Side-chain changes in a nanobody against a UPF0235 protein

The target was UPF0235 protein A2Z35_02180 from Actinobacteria bacterium RBG_19FT_COMBO_36_27, possibly a single domain of it. Every structure described here, and every gain, loss or neutral effect, was a computational estimate rather than a measurement.

Target sequence: MKTENVKLIITPNSAVSGVYGTYKDRIKIKLNSIPEKGRANKELIKFISNKTGVPRKNIKIIAGEKSIYKEISINHDKDLDLTSKLLSD

Starting nanobody, numbered sequentially along the chain: QVQLQESGGGLVQAGGSLRLSCAASGSNFSSYPMGWYRQAPGKEREFVAGINSIRSTTYADSVKGRFTISRDNDTVYLQMNSLKPEDTAVYYCAAGKGRSVYRPSGVDYWGQGTQVTVSS

Predicted starting complex, target first:
């Protein structure tokens, strides 16, 4: 088991959730959720889980819980860099 | 010719700290994933930590919270805190041209290794 840490910049309240490249070593993610407390974070974890195939319980926000500048941890046993999987879509 | 040169190994008491460095030469390594492996006597070489070109980090769960990987262009560092006797091993710097150094078969370049010994 490995823990992969990924820095993100989040735009909530978007028409379609998706990955939109990088900005200053952060993966840019737009989320189809209102910017209400906790909903954007729950949708982020769901989005990452669906994109990577990692269970939601293994994905945690470890910094920036109330900020668009977030860091997540992903606990997994896959042979691939999940950062690269997120960007290649 | 690509070369990886480790430094910073040594003998330390349990609970102590060491900082390993790996200097890469012979290519532009800023775009390569790099990392650290370790091998204890009689055991297979195992992944310790990795860092990619956007500084996303990955840690084996056995070292998470105690070790920190970082990079500065072509140099990779491993800060090792709260060392345990179980951390005793030869530590190898690793670099890959691919996207992952999580398995030995994905590593394209190895350093010569530096011994870390943690005494009780």
């Amino acid at each position: 088991m490995k823990t992969e840490n990924v820095k993100l910049i989040i735009t909530p309240n978007s028409a379609v959730s998706g990955v939109y490249g990088t900005y200053k070593d952060r993966i840019k993610i737009k989320l189809n959720s209102i910017p209400e407390k906790g909903r954007a974070n729950k949708e982020l974890i769901k989005f990452i889980s669906n994109k990577t195939g990692v269970p939601r319980k293994n994905i945690k926000i470890i910094a920036g819980e109330k900020s668009i500048y977030k860091e997540i941890s992903i606990n997994h046993d896959k042979d691939l860099d999940l950062t690269s999987k997120l960007l290649s879509d | 010719q690509v070369q990886l040169q480790e430094s910073g190994g040594g003998l330390v008491q349990a609970g102590g700290s060491l900082r390993l460095s790996c200097a890469a030469s012979g290519s532009n390594f800023s775009s390569y994933p790099m990392g650290w492996y370790r091998q204890a006597p009689g055991k297979e070489r195992e992944f310790v930590a990795g860092i990619n070109s956007i500084r996303s980090t990955t840690y084996a769960d056995s070292v998470k919270g105690r070790f920190t990987i970082s990079r500065d262009n072509d140099t990779v560092y491993l800060q090792m805190n709260s060392l345990k006797p179980e951390d005793t091993a030869v530590y190898y710097c690793a670099a890959g041209k691919g996207r992952s150094v999580y398995r030995p078969s994905g590593v394209d370049y190895w350093g010569q290794g530096t011994q870390v010994t943690v005494s009780s």

The nanobody's CDR2 lay along the target's N-terminal strand, with Thr57 and Tyr59 making backbone hydrogen bonds to target Asn5 and Thr3. Framework residues Asp61 and Lys64 held the target's N-terminus, and CDR2 Arg55 formed a salt bridge with target Asp25. CDR3 covered the target's Asp79–Leu80–Asp81 loop and reached the helix beyond it. Each variant changed the nanobody and was compared with the reference, the best design up to that point.

The first variant had arginine in place of Tyr102, a CDR3 residue resting against the target's Lys2, Asp79, Leu80 and Asp81. It ranked far lower, and no reliable binding mode emerged. Despite the nearby aspartates, a long positive side chain may have been ill suited to a site bordered by target Lys2.

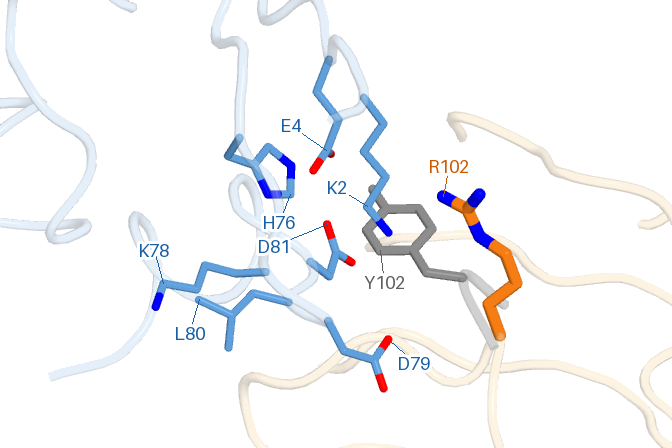
Arginine in place of Tyr102 near target Lys2 and Asp79 to Asp81, with the old side chain gray, the new one orange and target residues blue. These views use one predicted model apiece and draw its polar contacts as dashes; the text goes by what most predictions agree on, which may be fewer bonds.

Alanine was tried in place of Pro33, which had no consistent contact from its position in CDR1. The ranking was essentially unchanged, and the starting design remained the reference. Alanine also stayed clear of the target, suggesting that the proline ring contributed little.

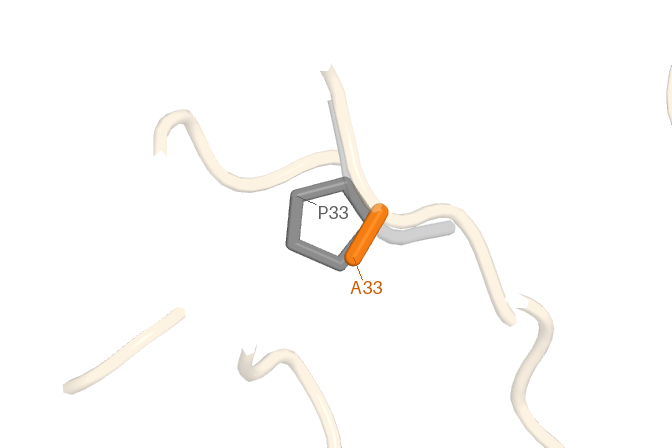
Alanine in place of Pro33, with no target residue close enough to draw.

In CDR2, aspartate in place of Asn52 was combined with isoleucine in place of Thr57. Asn52 had hydrogen-bonded to target Asp81, and Thr57 to target Asn5, both backbone to backbone and through a second bond. The pair was computed to be strongly unfavorable, leaving the pose uncertain. Repulsion between two aspartates and loss of the threonine hydroxyl were both plausible causes.

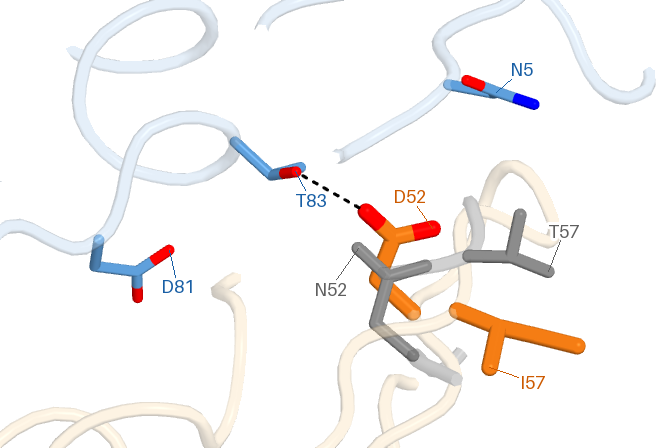
Aspartate in place of Asn52 and isoleucine in place of Thr57, beside target Asn5, Asp81 and Thr83.

Next came phenylalanine in place of Tyr32, outside the interface, and asparagine in place of Tyr102, between the target's Lys2 and acidic loop. This variant ranked about level with the reference and was not kept. Asn102 traded the ring's packing for a backbone hydrogen bond to target Lys2, while neighboring contacts shifted. An aromatic ring was apparently not essential there.

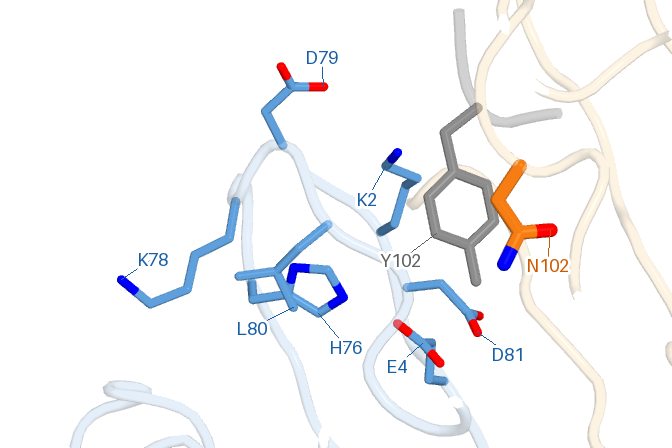
Asparagine in place of Tyr102, near target Lys2, Glu4 and Asp79 to Asp81.

Lysine was put in place of both Tyr102 and Arg103, the first lying on the target's Lys2 and acidic loop and the second salt-bridged to target Asp79. Predicted affinity fell sharply, and the complex could not be modelled with confidence. The result echoed arginine at 102, although the two changes could not be separated.

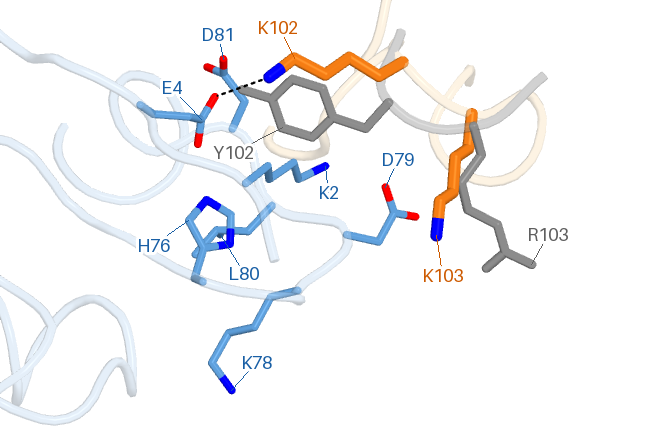
Lysine in place of Tyr102 and Arg103, near target Lys2 and Asp79 to Asp81.

Another variant carried glutamate in place of Ser56 and proline in place of Arg99. Ser56 had touched and hydrogen-bonded to target Thr83, while Arg99 leaned on target Ser84. It ranked much lower, without a dependable pose. Glutamate may have crowded the serine's site, or proline may have distorted CDR3.

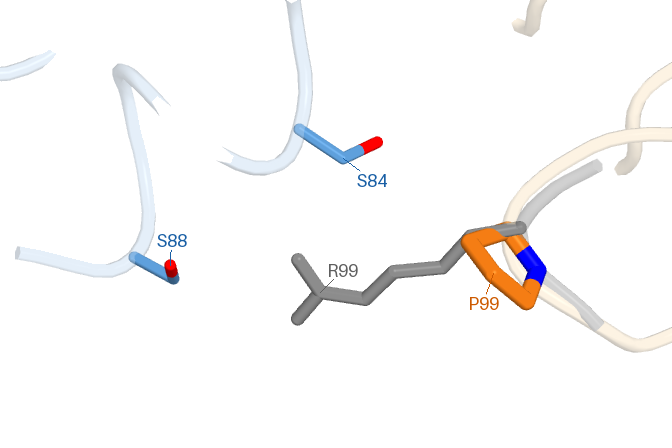
Proline in place of Arg99 near target Ser84 and Ser88, with the variant laid onto the earlier design's pose.

Asparagine in place of Ser56, the partner of target Thr83, was paired with glutamate in place of Arg103, the partner of target Asp79. This was expected to reduce affinity greatly, and its placement was unresolved. Turning a salt bridge into two facing negative charges was a likely liability, as was the extra bulk at 56.

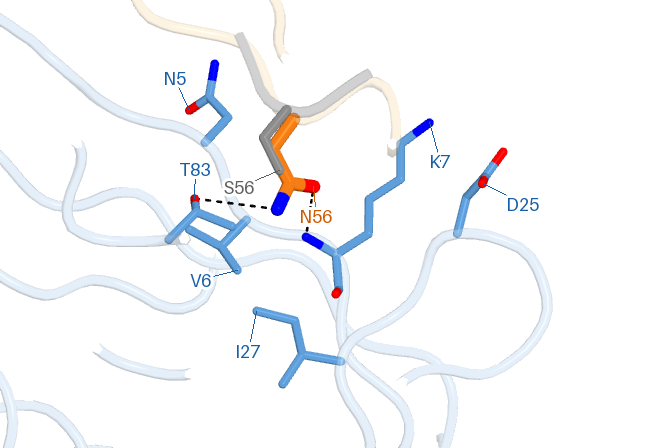
Asparagine in place of Ser56, among target Asn5, Val6, Asp25, Ile27 and Thr83.

Tryptophan in place of Ser53, which only grazed target Asp25, came with lysine in place of Arg99, which lay against target Ser84. The variant ranked higher and became the reference. Trp53 reached Leu87 on the target's helix, whereas Lys99 made no lasting contact. The nanobody's Asn52 and Ser56 also gained hydrogen bonds, to target Thr83 and the Asn5 backbone respectively. Covering a hydrophobic leucine with the large ring seemed the likelier benefit.

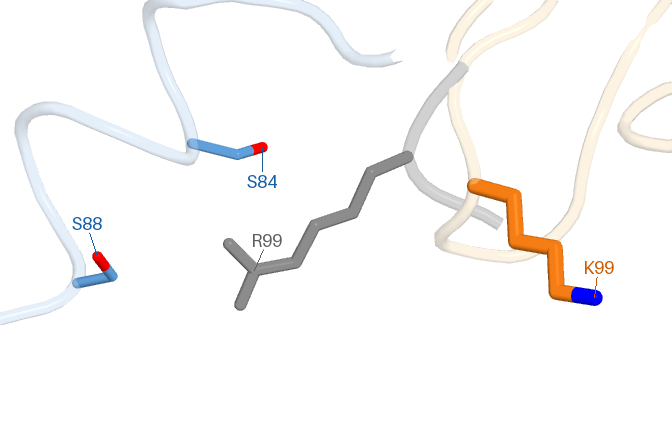
Lysine in place of Arg99, near target Ser84 and Ser88.

Histidine was then tried in place of Thr58, together with leucine in place of Ser100. Thr58 had sat against target Lys2 and Glu4; Ser100 had touched target Leu80 and hydrogen-bonded to the Asp79 backbone. The computed effect was very unfavorable, with no trustworthy pose. Both changes enlarged small hydroxyl-bearing residues, and either might have disrupted the fit.

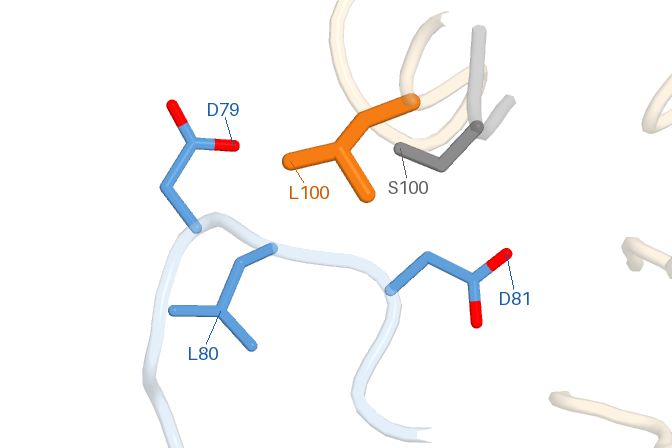
Leucine in place of Ser100, beside target Asp79, Leu80 and Asp81.

Arginine was restored in place of Lys99, which had no stable partner. The ranking hardly moved, so the reference kept lysine. Arg99 regained its contact with target Ser84 to no evident advantage, which pointed to Trp53 as the source of the earlier gain.

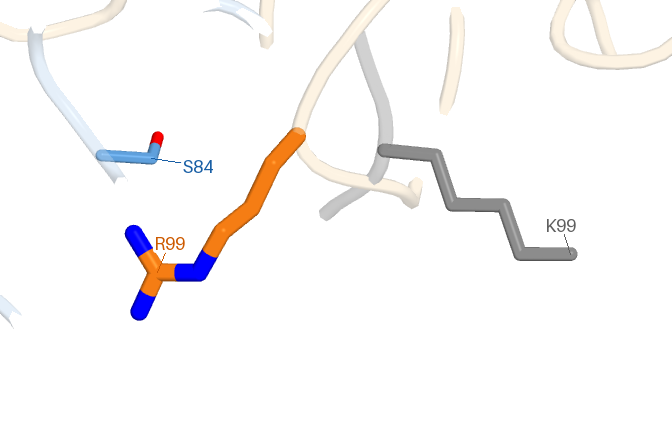
Arginine in place of Lys99, beside target Ser84.

Histidine in place of Thr58, over target Lys2 and Glu4, was also tested with serine in place of Tyr59, whose backbone paired with target Thr3. This variant ranked far below the reference and had no well-defined binding mode. Histidine at 58 was common to two such results, casting suspicion on it, but it was never tested alone.

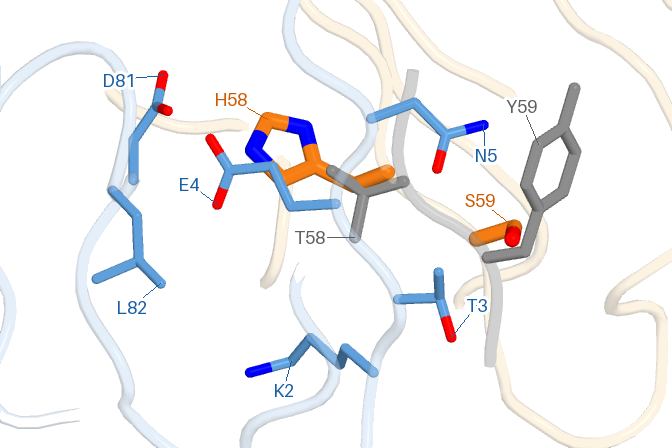
Histidine in place of Thr58 and serine in place of Tyr59, along target Lys2 to Asn5.

In CDR3, histidine in place of Tyr102 accompanied alanine in place of Gly106. The tyrosine had covered the target's Lys2 and acidic loop, while the glycine made no regular contact. The combination was computed to be favorable and was carried forward. His102 packed against target Lys2 and Asp81, and the nanobody's Lys99 and Ser100 settled onto target Ser84 and Asp81. Ala106 stayed off the target. A compact polar ring may have fitted better, or alanine may have steadied the loop.

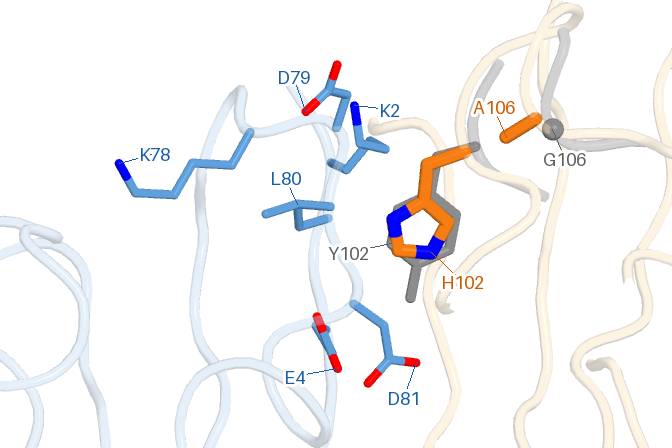
Histidine in place of Tyr102, near target Lys2, Glu4 and Asp79 to Asp81.

Asparagine in place of Ser56 was next combined with isoleucine in place of Thr57. Both original residues hydrogen-bonded to target Asn5, and Ser56 also to target Thr83. A large drop in affinity was predicted. Asn56 kept the Thr83 bond but lost the one to the Asn5 backbone, instead pressing against target Asn5 and Val6. Ile57 retained only its backbone pairing, and the nanobody's Arg55 lost its salt bridge. Added packing apparently could not replace these polar contacts.

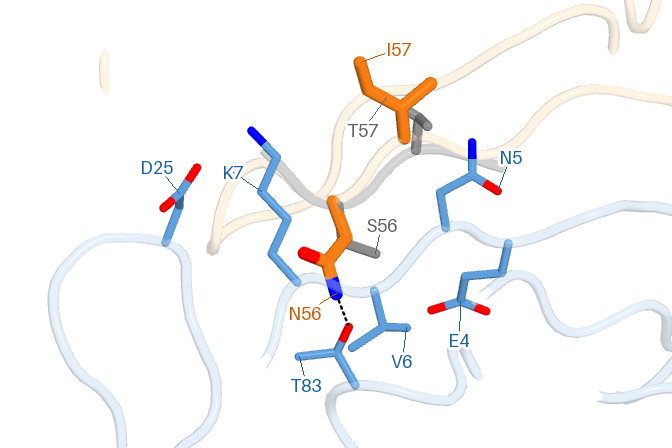
Asparagine in place of Ser56 and isoleucine in place of Thr57, near target Asn5, Val6 and Thr83.

Tryptophan was introduced in place of Arg103, which in this reference touched target Asp79 without a salt bridge. It ranked far higher and became the new reference. Trp103 covered both Asp79 and Leu80 of the target, while the nanobody's Ser100 and Lys99 gained hydrogen bonds to target Asp81 and Ser84. Although the loop was acidic, a broad ring over its leucine seemed worth more than a positive charge.

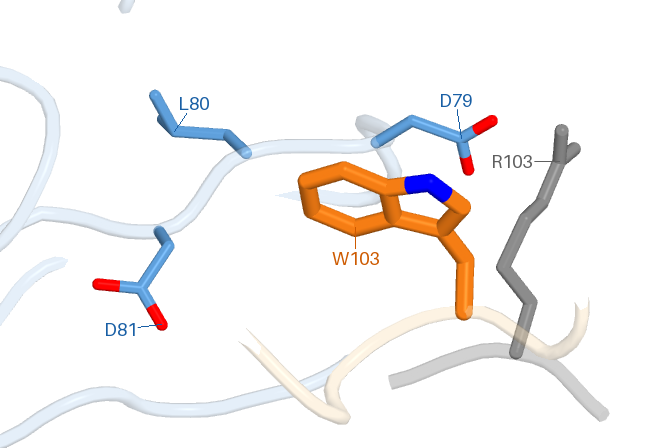
Tryptophan in place of Arg103, beside target Asp79, Leu80 and Asp81.

Lysine in place of Ser100 was tested with arginine in place of His102. Ser100 had hydrogen-bonded to target Asp81, and His102 by now to target Lys2, Glu4 and Leu80. The pair was computed to be highly unfavorable. Arg102 formed a salt bridge with target Asp79 but gave up the histidine's contacts, and Lys100 only brushed target Ser84. One new ion pair probably could not compensate for the lost hydrogen bonds.

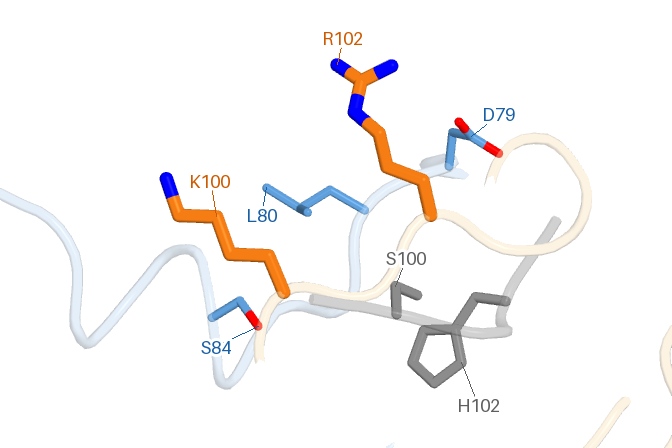
Arginine in place of His102 and lysine in place of Ser100 near target Asp79, Leu80 and Ser84, with the old binder laid onto the new pose.

Arginine was returned in place of both Lys99, on target Ser84, and Trp103, on target Asp79 and Leu80. The variant ranked much lower. Arg99 still touched Ser84, but Arg103 no longer reached Leu80. Since the exchange at 99 had been neutral before, removing the tryptophan was the probable cause.

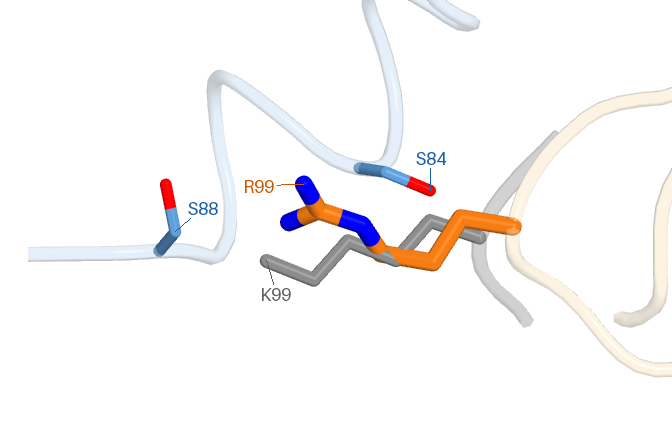
Arginine in place of Lys99, near target Ser84 and Ser88.

Isoleucine was put in place of Ser56, which hydrogen-bonded to the backbone of target Asn5. This single change was expected to reduce affinity severely, and no convincing pose remained. A branched hydrocarbon could not supply the serine's hydroxyl bond and probably crowded the target's strand.

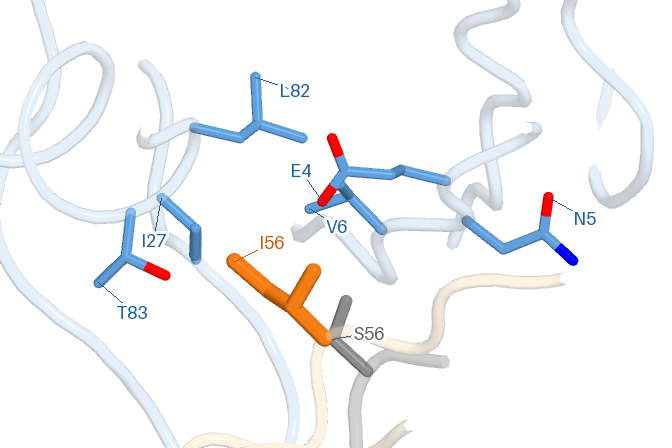
Isoleucine in place of Ser56, among target Asn5, Val6, Ile27 and Thr83.

The best design overall carried Trp53, Lys99, His102, Trp103 and Ala106. It ranked far above the start, with a confidently predicted interface.

Final sequence: QVQLQESGGGLVQAGGSLRLSCAASGSNFSSYPMGWYRQAPGKEREFVAGINWIRSTTYADSVKGRFTISRDNDTVYLQMNSLKPEDTAVYYCAAGKGKSVHWPSAVDYWGQGTQVTVSS

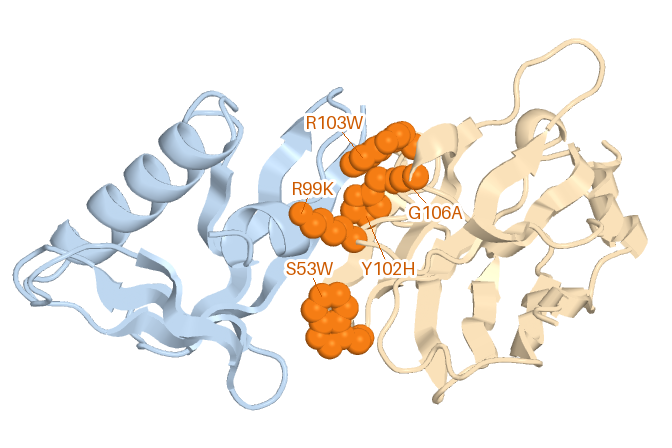
The final complex, with the target pale blue, the nanobody pale orange and the side chains that differ from the start as orange spheres.

The predictions favored a binder that kept its CDR2 backbone paired with the target's N-terminal strand, with small hydroxyl side chains at 56, 57 and 58. The evidence was clearest for Ser56, as the other two were only changed in combination. Binder Arg55, Asp61 and Lys64 supplied further polar contacts but were never varied. Large aromatic rings were favored over the target's two leucines: Trp103 on Leu80 most strongly, and Trp53 on Leu87. Binder position 102 suited histidine and tolerated tyrosine or asparagine, serine at 100 was best retained, and 99 accepted lysine or arginine. The predictions argued against extra bulk at 56 and long positive side chains at 102 and, less certainly, against larger residues at 58 or 100 and acidic ones at 52 or 103, facing the target's aspartates.